A nanobody against the twitching motility protein PilT

The target was PilT from Bacillota, possibly a single domain of it: MVKFIVGEKGTGKTKMMISMANEASKASKGHVVYIDRDKNHMYDLDRSLRFINAGDFQIENLKAFYGFLCGVISQNFDIETIFIDGIKVISDAEEECLKQFVENLENLNKKFEVDFIVSMSRNPNNVPEFLKSYF

The starting binder was this nanobody: EVQLLESGGGEVQPGGSLRLSCAASGFIVDESILHWYRQAPGKQREWVSTIVFGILELYASSVKGRFTISRDNAKNTLYLQMSSLRAEDTAVYYCAKRATTDPADREPGYWGQGTLVTVKP

The two are predicted to dock like this:
């Protein structure tokens, strides 16, 4: 599945993401990846979960971030779920770029059986209509 | 005031199906982390399935593909649809709730009284 957790800053999205990631890590015994912009939340996450600080890699747009995800998956085909939290290029994306990115995630999900749960810092009433089916 | 009331247990033949229900009160199921656990005679309680915020569904490897966790938000009720039942699935089944959604809180804080599922040998 591909799922978006959309809400403005301070609405508890990161807490939800961490809780889901920790539960998923228990079930899959370390086949879970959590991608964040920085290391601020790393210590709240289960030790068996693989944490990736995307801020280390200067990812400037959604096309680059998609390539980054492909690299993560190619390194470990046992990954079952990827949580994507706090990534500014996603939250700031224009509709056309966001639509392509979501189609790319669906293709990765189909081919590699990897689920994606993505946080997005936006008003849920001010997002492209196509995205609402992923809530 | 949190309450969890299981129902739907019973006796069934191997390969049969049952649907367990957990009527919840004192909280909203879609704002919670909810579990099914089971305990066979003489064994430790084992995790079966979890639903997180009505979004993420997780299963123990022993039941994956045979059991489905779900909820009805209007009825504030958690379900476990069990199919292809085996003798090893015989247990008392419990629904359980995390006391908080705090990532540091890893154990259920509230438990139902349980419902017995017996799969005949």
């Amino acid at each position: 599945m591909v799922k978006f957790i959309v809400g403005e800053k301070g609405t508890g999205k990161t807490k939800m993401m961490i809780s889901m990631a920790n539960e998923a890590s228990k079930a899959s015994k370390g086949h879970v990846v959590y991608i964040d912009r920085d290391k601020n939340h790393m210590y709240d996450l289960d030790r068996s979960l693989r944490f990736i600080n995307a801020g280390d890699f200067q990812i400037e747009n959604l096309k680059a971030f998609y390539g980054f995800l492909c690299g993560v998956i190619s390194q470990n085909f046992d990954i079952e779920t990827i949580f994507i939290d706090g990534i500014k290029v996603i939250s700031d994306a224009e509709e056309e770029c966001l639509k392509q990115f979501v189609e790319n995630l669906e293709n990765l999900n189909k081919k590699f059986e990897v689920d994606f749960i993505v946080s997005m810092s936006r008003n849920p009433n001010n997002v492209p209509e196509f995205l609402k089916s992923y809530f | 005031e949190v309450q969890l009331l299981e129902s739907g247990g019973g006796e069934v033949q191997p390969g049969g199906s049952l649907r367990l229900s957990c009527a919840a009160s004192g909280f909203i199921v879609d704002e919670s982390i909810l579990h099914w656990y089971r305990q066979a005679p003489g064994k430790q309680r084992e995790w079966v399935s979890t639903i997180v915020f009505g979004i993420l569904e997780l299963y123990a490897s022993s039941v994956k593909g045979r059991f489905t966790i779900s909820r009805d938000n209007a009825k504030n009720t958690l379900y476990l649809q069990m199919s292809s039942l085996r003798a090893e699935d015989t247990a008392v089944y419990y629904c359980a709730k995390r006391a908080t959604t705090d990532p540091a809180d890893r154990e259920p804080g509230y438990w139902g009284q349980g419902t017995l599922v017996t799969v005949k040998p």

Residues are numbered sequentially along each chain, not by an antibody scheme. All structures were computer models, and the effects on binding were predicted from them rather than measured.

The site centred on a helical stretch of the target from Lys15 to Ala27. The nanobody's CDR2 loop laid Val52, Phe53, Ile55, Leu56 and Leu58 over a largely nonpolar surface around target Met16, Met20 and Ala24, with framework Trp47 against target Ala27. Target Glu23 lay against Ile33 of CDR1 and formed a salt bridge with Arg98 of CDR3. Further along CDR3, Pro103 rested on target Lys15 and Ile18, and Arg106 paired with target Asp46. Each trial swapped binder residues in the best design so far, the parent, and was judged against it.

Trial 1 combined Phe53 to Val with Asp102 to Glu, and the predicted binding outlook was negative. The Phe53 ring had covered target Met16, Ser19 and Met20, whereas valine reached only Met16. In CDR3, the longer Glu102 gained a salt bridge to target Lys15. The lost packing may have outweighed that gain, though this trial did not separate the swaps.

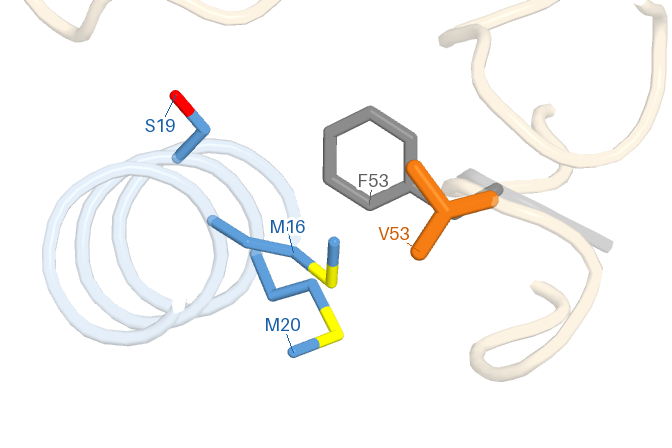
Phe53 to Val beside target Met16, Ser19 and Met20, with the old side chain gray, the new one orange and target residues blue. Each close-up shows one of several predicted models, with close polar atoms joined by dashes; the text follows the consensus of the predictions, so the two can differ.

In trial 2, after Thr50 to His in CDR2, modelled binding deteriorated sharply. Threonine had only grazed target Glu23, and with histidine the nanobody could not be placed reliably. There may be too little room for a ring here, but there were no dependable new contacts to check that against.

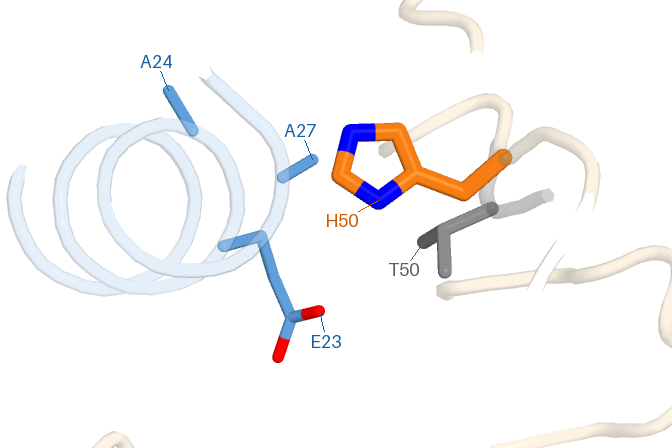
Thr50 to His near target Glu23, Ala24 and Ala27.

Trial 3 paired Arg98 to Met with Asp102 to Pro, and the computed verdict was an impaired binder. Methionine gave up the salt bridge to target Glu23 and merely brushed that residue and Lys26. Pro102 made only glancing contact with target Lys15 and Ser19. Either the lost charges or proline's constraint on the loop could have been responsible.

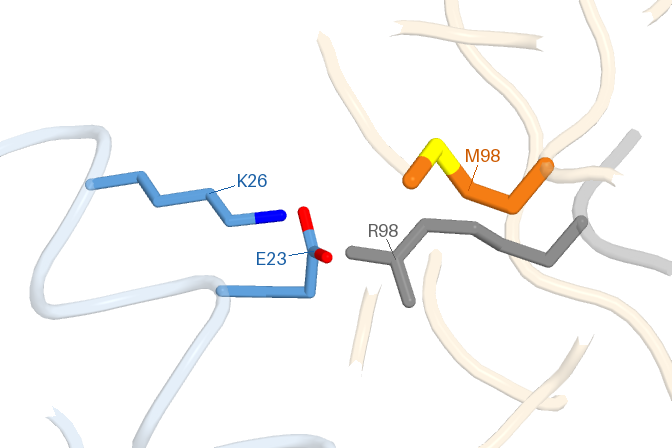
Arg98 to Met with target Glu23 and Lys26.

For trial 4, Arg98 to Asn alone, the predicted outlook was neutral, and the parent stayed. The bridge to target Glu23 went again, but so did arginine's close approach to the like charge of target Lys26. Binder Arg106 also gained contacts with target Asn22, Asp46 and the Asp44 backbone, so gains and losses plausibly cancelled.

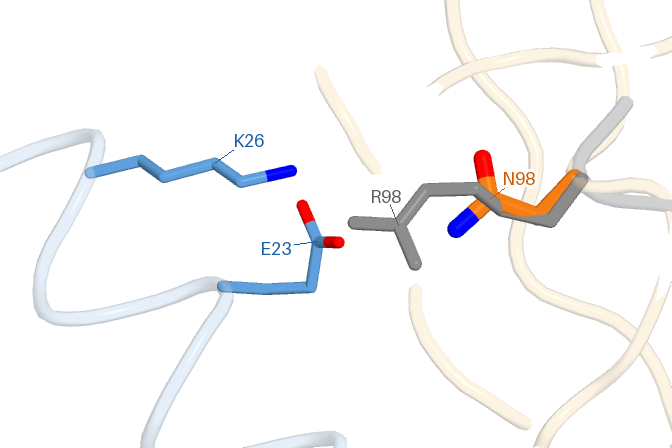
Arg98 to Asn with target Glu23 and Lys26.

After Pro103 to Arg in trial 5, predicted binding remained comparable, and the swap was not kept. Proline's packing against target Lys15 and Ile18 gave way to contact with target Asn22 and a hydrogen bond to the Leu45 backbone. The long side chain apparently found enough elsewhere to make up the loss.

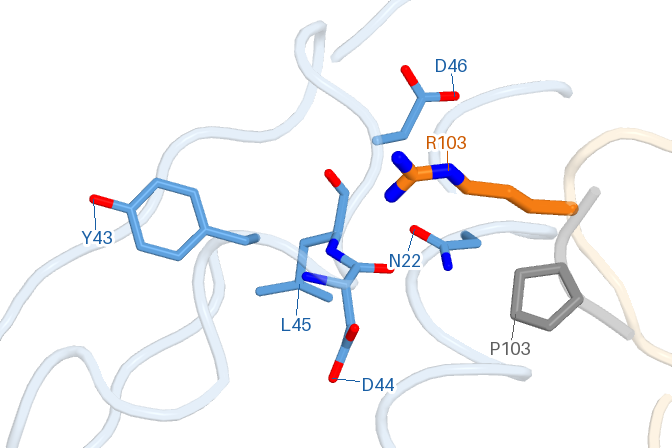
Pro103 to Arg, with the old binder overlaid on the new pose, near target Asn22 and Tyr43 through Asp46.

Trial 6 made two CDR3 swaps, Thr101 to Tyr and Arg106 to Tyr, and was computed to give an equivalent binder. Position 101 traded a backbone hydrogen bond to target Ser19 for packing against Lys15. Position 106 lost its salt bridge to target Asp46 but lay against Asn22 and Lys26, keeping its backbone bond to the latter. Ring packing seemed to replace polar contacts about evenly, and the parent stood.

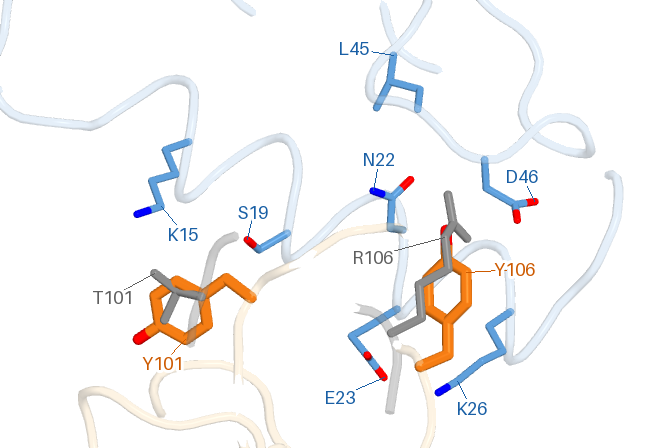
Thr101 to Tyr and Arg106 to Tyr among target Lys15, Ser19, Asn22, Lys26 and Asp46.

Trial 7, Asp102 to Leu, had a negative predicted outlook. Aspartate had only skimmed target Lys15, and leucine found no lasting contact. The salt bridge from binder Arg106 to target Asp46 also disappeared, which suggests that position 102 may influence how the rest of the loop sits.

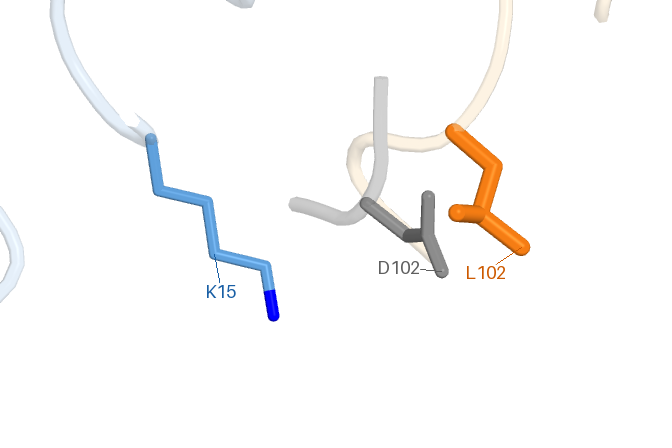
Asp102 to Leu near target Lys15.

With Asp102 to Lys in trial 8, modelled binding deteriorated. Lysine likewise made no steady contact with the target. An acid may suit the neighbourhood of target Lys15 better than a neutral or positive group, but the sparse contacts do not really explain either result.

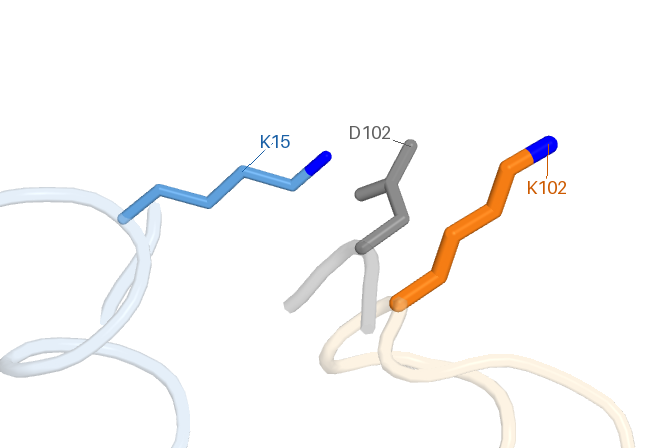
Asp102 to Lys near target Lys15.

Trial 9 changed Val52 to Tyr in CDR2, and the prediction was a severely impaired binder. Valine had been tucked against target Met20 and Glu23, while the tyrosine variant gave no trustworthy arrangement of the complex. A snug position that cannot take a large ring is the likeliest reading.

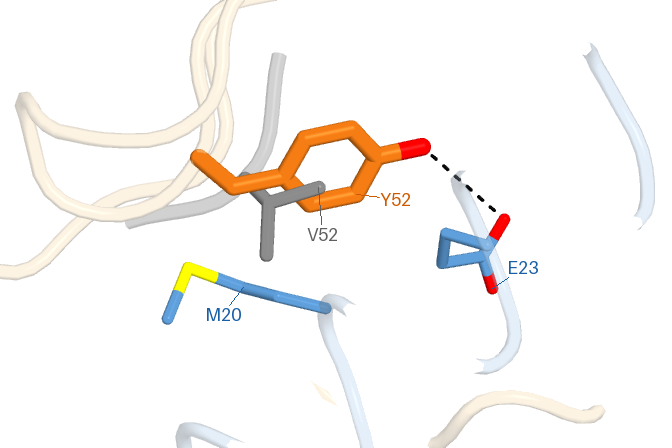
Val52 to Tyr beside target Met20 and Glu23.

Trial 10 joined Phe53 to Ser with Asp102 to Glu, and the expected effect on binding was negative. Serine scarcely reached target Met16, and binder Val52 slipped off target Glu23. Glu102 again bridged to target Lys15, and binder Thr50 and Arg106 picked up some packing, but these gains apparently fell short. The pattern echoed trial 1.

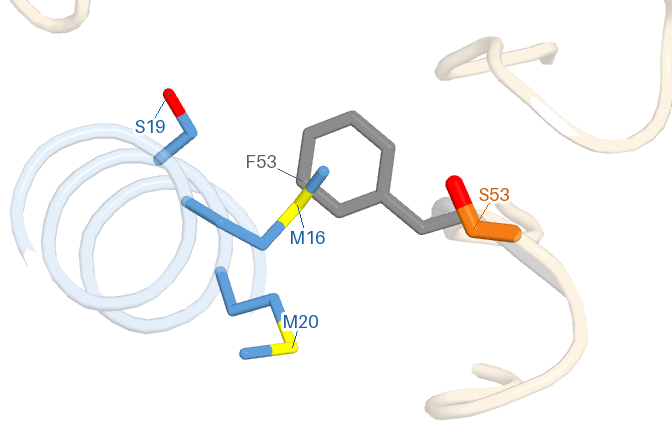
Phe53 to Ser beside target Met16, Ser19 and Met20.

After Ala104 to Thr in trial 11, predicted binding improved, and this variant became the parent. The CDR3 alanine had made no consistent contact, and threonine just reached target Asp44. A slightly larger side chain with a hydroxyl is a reasonable neighbour for a carboxylate, although so light a touch hardly accounts for the gain.

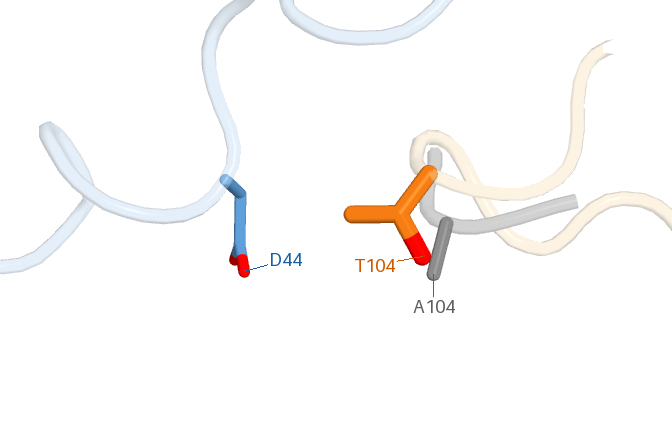
Ala104 to Thr near target Asp44.

Trial 12 tested Arg106 to Thr, and the computed verdict was an improved binder. In the parent, arginine lay against target Asn22 and Asp46 and formed a salt bridge with the latter. Threonine instead sat against target Asn22 and Glu23 and hydrogen-bonded to Lys26 through both backbone and side chain. A compact polar residue close to the helix seemed worth more than the long reach to Asp46. Thr106 was carried forward with Thr104.

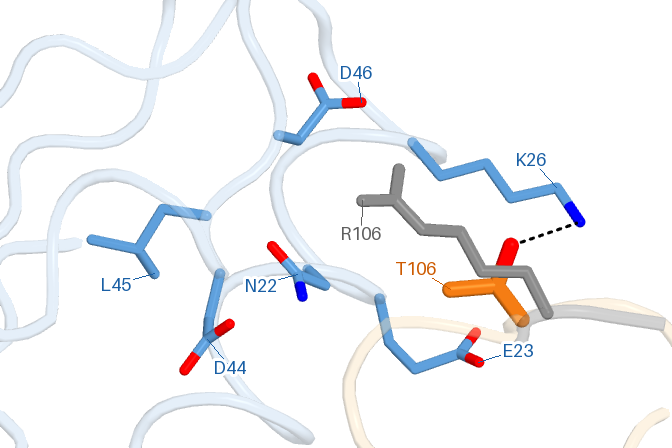
Arg106 to Thr with target Asn22, Glu23, Lys26 and Asp44 through Asp46.

For trial 13, Phe53 to Val on its own, the predicted outlook was strongly negative. As in trial 1, valine held on to target Met16 but lost Ser19 and Met20. This time the cost could be assigned to position 53. Flexible methionine side chains pack well against an aromatic face, and valine is probably too short to span them.

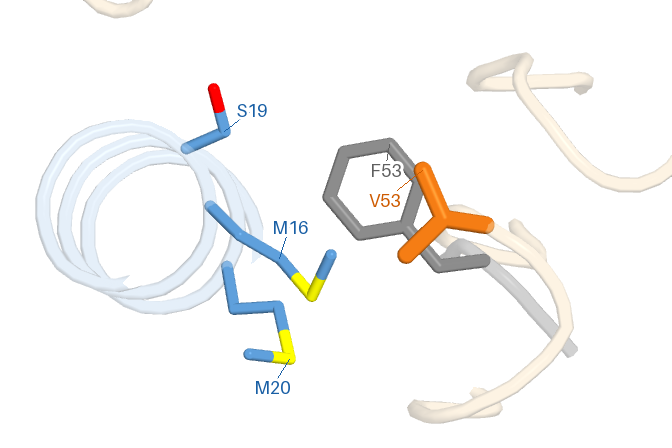
Phe53 to Val beside target Met16, Ser19 and Met20.

In trial 14, after Phe53 to Tyr and Pro103 to Ile, modelled binding deteriorated. Tyrosine kept the ring's contacts and added a hydrogen bond to target Ser19. Isoleucine retained target Lys15, Ile18 and the backbone bond to Asn22, while exchanging Ser19 for Asp44. These contacts do not explain the decline, and neither swap can be singled out.

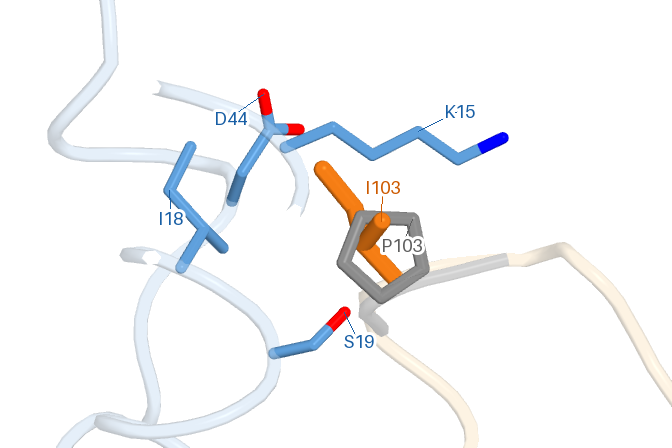
Pro103 to Ile among target Lys15, Ile18, Ser19 and Asp44.

Trial 15 combined Ile33 to Arg with Arg98 to Asn, and the prediction was an improved binder. Isoleucine had simply rested against target Glu23, whereas Arg33 kept that packing and added a salt bridge. Asn98 replaced its predecessor's salt bridge with a hydrogen bond to the same glutamate. In effect, the positive charge moved from CDR3 to CDR1, and the carboxylate gained a polar partner. Asn98 alone had been neutral in an earlier parent, but Arg33 was never tried alone, so the credit belongs to the pair. Both entered the parent.

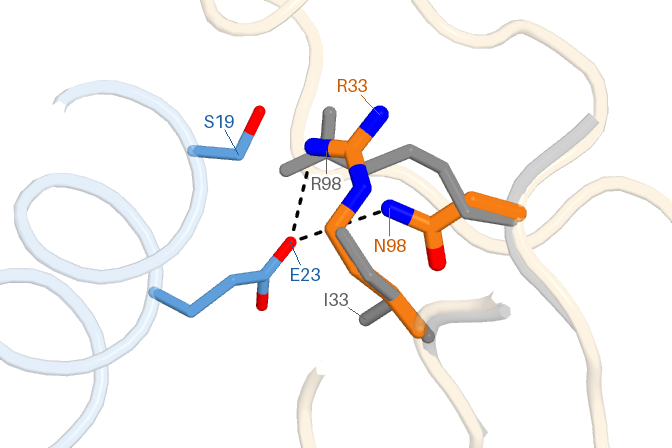
Ile33 to Arg and Arg98 to Asn with target Ser19 and Glu23.

Trial 16, Pro103 to His with Glu107 to Gln, had a neutral predicted outlook and left the parent unchanged. Histidine preserved proline's contacts and added packing and a hydrogen bond to target Asp44. Further along CDR3, Gln107 gave up the glutamate's salt bridge to target Lys26, and binder Thr101 lost a hydrogen bond to target Lys15. The changes may have offset one another.

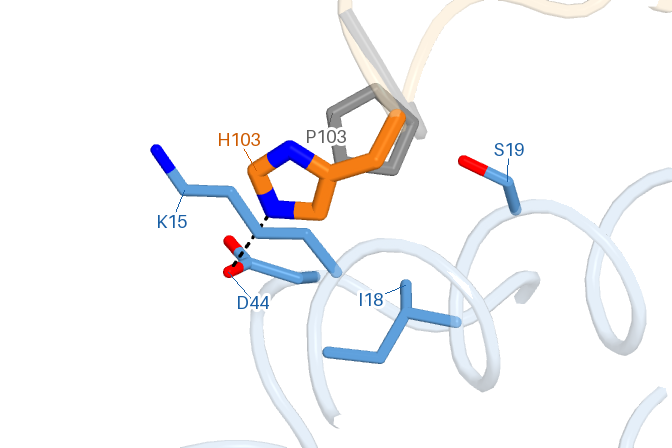
Pro103 to His among target Lys15, Ile18, Ser19 and Asp44.

After Pro103 to Asn in trial 17, predicted binding deteriorated greatly. Asparagine kept only the contact with target Ser19, losing Lys15, Ile18 and the backbone bond to Asn22. The hydrogen bond from binder Thr101 to target Lys15 went too. Since arginine had been tolerated here earlier, as had histidine in a pair, the trouble was probably that asparagine surrendered proline's contacts without finding replacements.

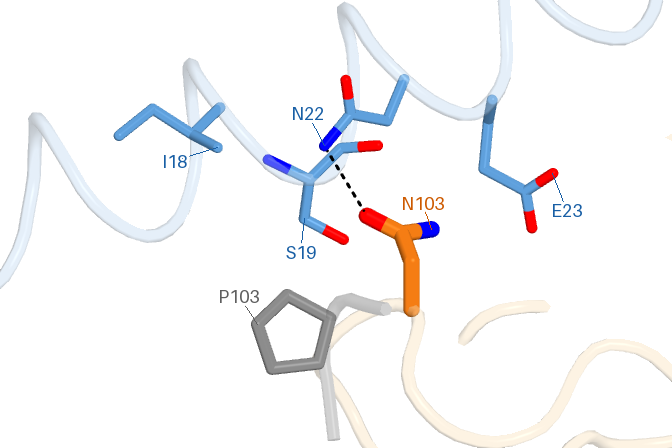
Pro103 to Asn, with the old binder overlaid on the new pose, near target Ile18, Ser19, Asn22 and Glu23.

Trial 18 paired Arg33 to Ser with Leu58 to Pro, and the computed verdict was a heavily impaired binder. Serine lost the salt bridge to target Glu23, and proline held only target Ala27 where leucine had also covered Glu23 and Ala24. Binder Leu56 picked up Ala24, but the links from binder Thr101 and Glu107 to target Lys15 and Lys26 were lost. Both swaps withdrew from Glu23, and proline may also have strained the backbone, so the blame cannot be divided.

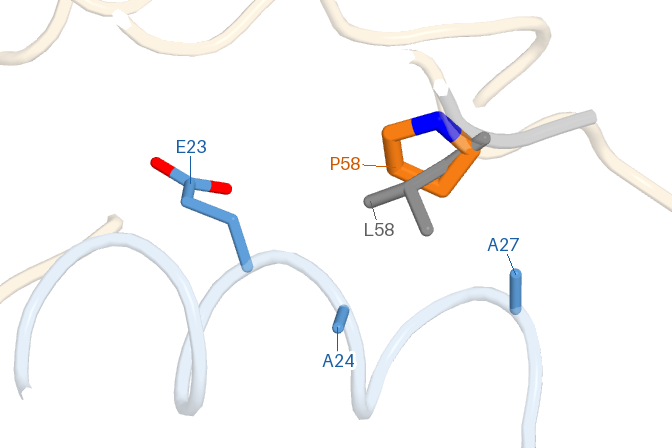
Leu58 to Pro beside target Glu23, Ala24 and Ala27.

The best design overall came from trial 15 and carried Ile33 to Arg, Arg98 to Asn, Ala104 to Thr and Arg106 to Thr. It was predicted to bind far better than the starting nanobody, and its interface was modelled with confidence.

Its sequence was: EVQLLESGGGEVQPGGSLRLSCAASGFIVDESRLHWYRQAPGKQREWVSTIVFGILELYASSVKGRFTISRDNAKNTLYLQMSSLRAEDTAVYYCAKNATTDPTDTEPGYWGQGTLVTVKP

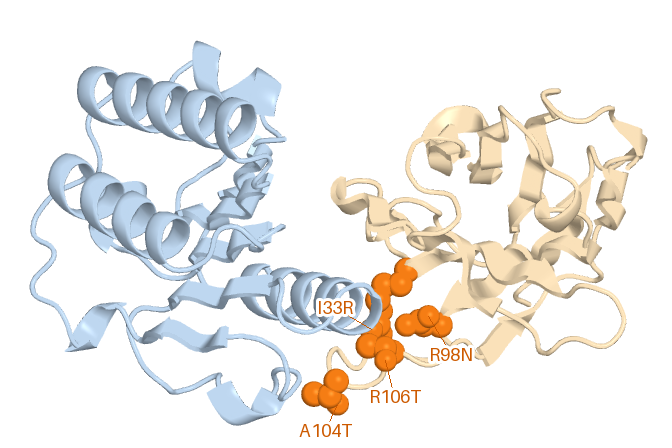
The whole final complex, with the target pale blue, the binder pale orange and the side chains that differ from the start as orange spheres.

Against this target, the predictions favor a binder that covers the nonpolar part of the helix closely and meets its charged residues with well-placed polar groups. The nonpolar cover came from phenylalanine at binder position 53 across target Met16, Ser19 and Met20, a compact valine at 52, and leucine at 58 along target Glu23, Ala24 and Ala27. Binder Trp47, Ile55 and Leu56 completed that patch but were never varied. Target Glu23 was best served by arginine at 33 together with asparagine at 98.

In CDR3, the predictions favor threonine at 104 beside target Asp44 and threonine at 106 against target Asn22, Glu23 and Lys26. Position 103 did well with proline against target Lys15 and Ile18, and no replacement bettered it. Binder Thr101 and Glu107 supplied polar partners for target Lys15 and Lys26, though neither was tested alone.

The predictions argue against bulky rings at 50 and 52, a small residue at 53, asparagine at 103, and serine at 33 combined with proline at 58. They also favor leaving Asp102 in place, despite how little of the target it touched. A salt bridge was by itself a poor guide, since designs that gained one to target Lys15 while shrinking Phe53 fell behind, and giving up the one to Asp46 for threonine's close fit on the helix improved predicted binding.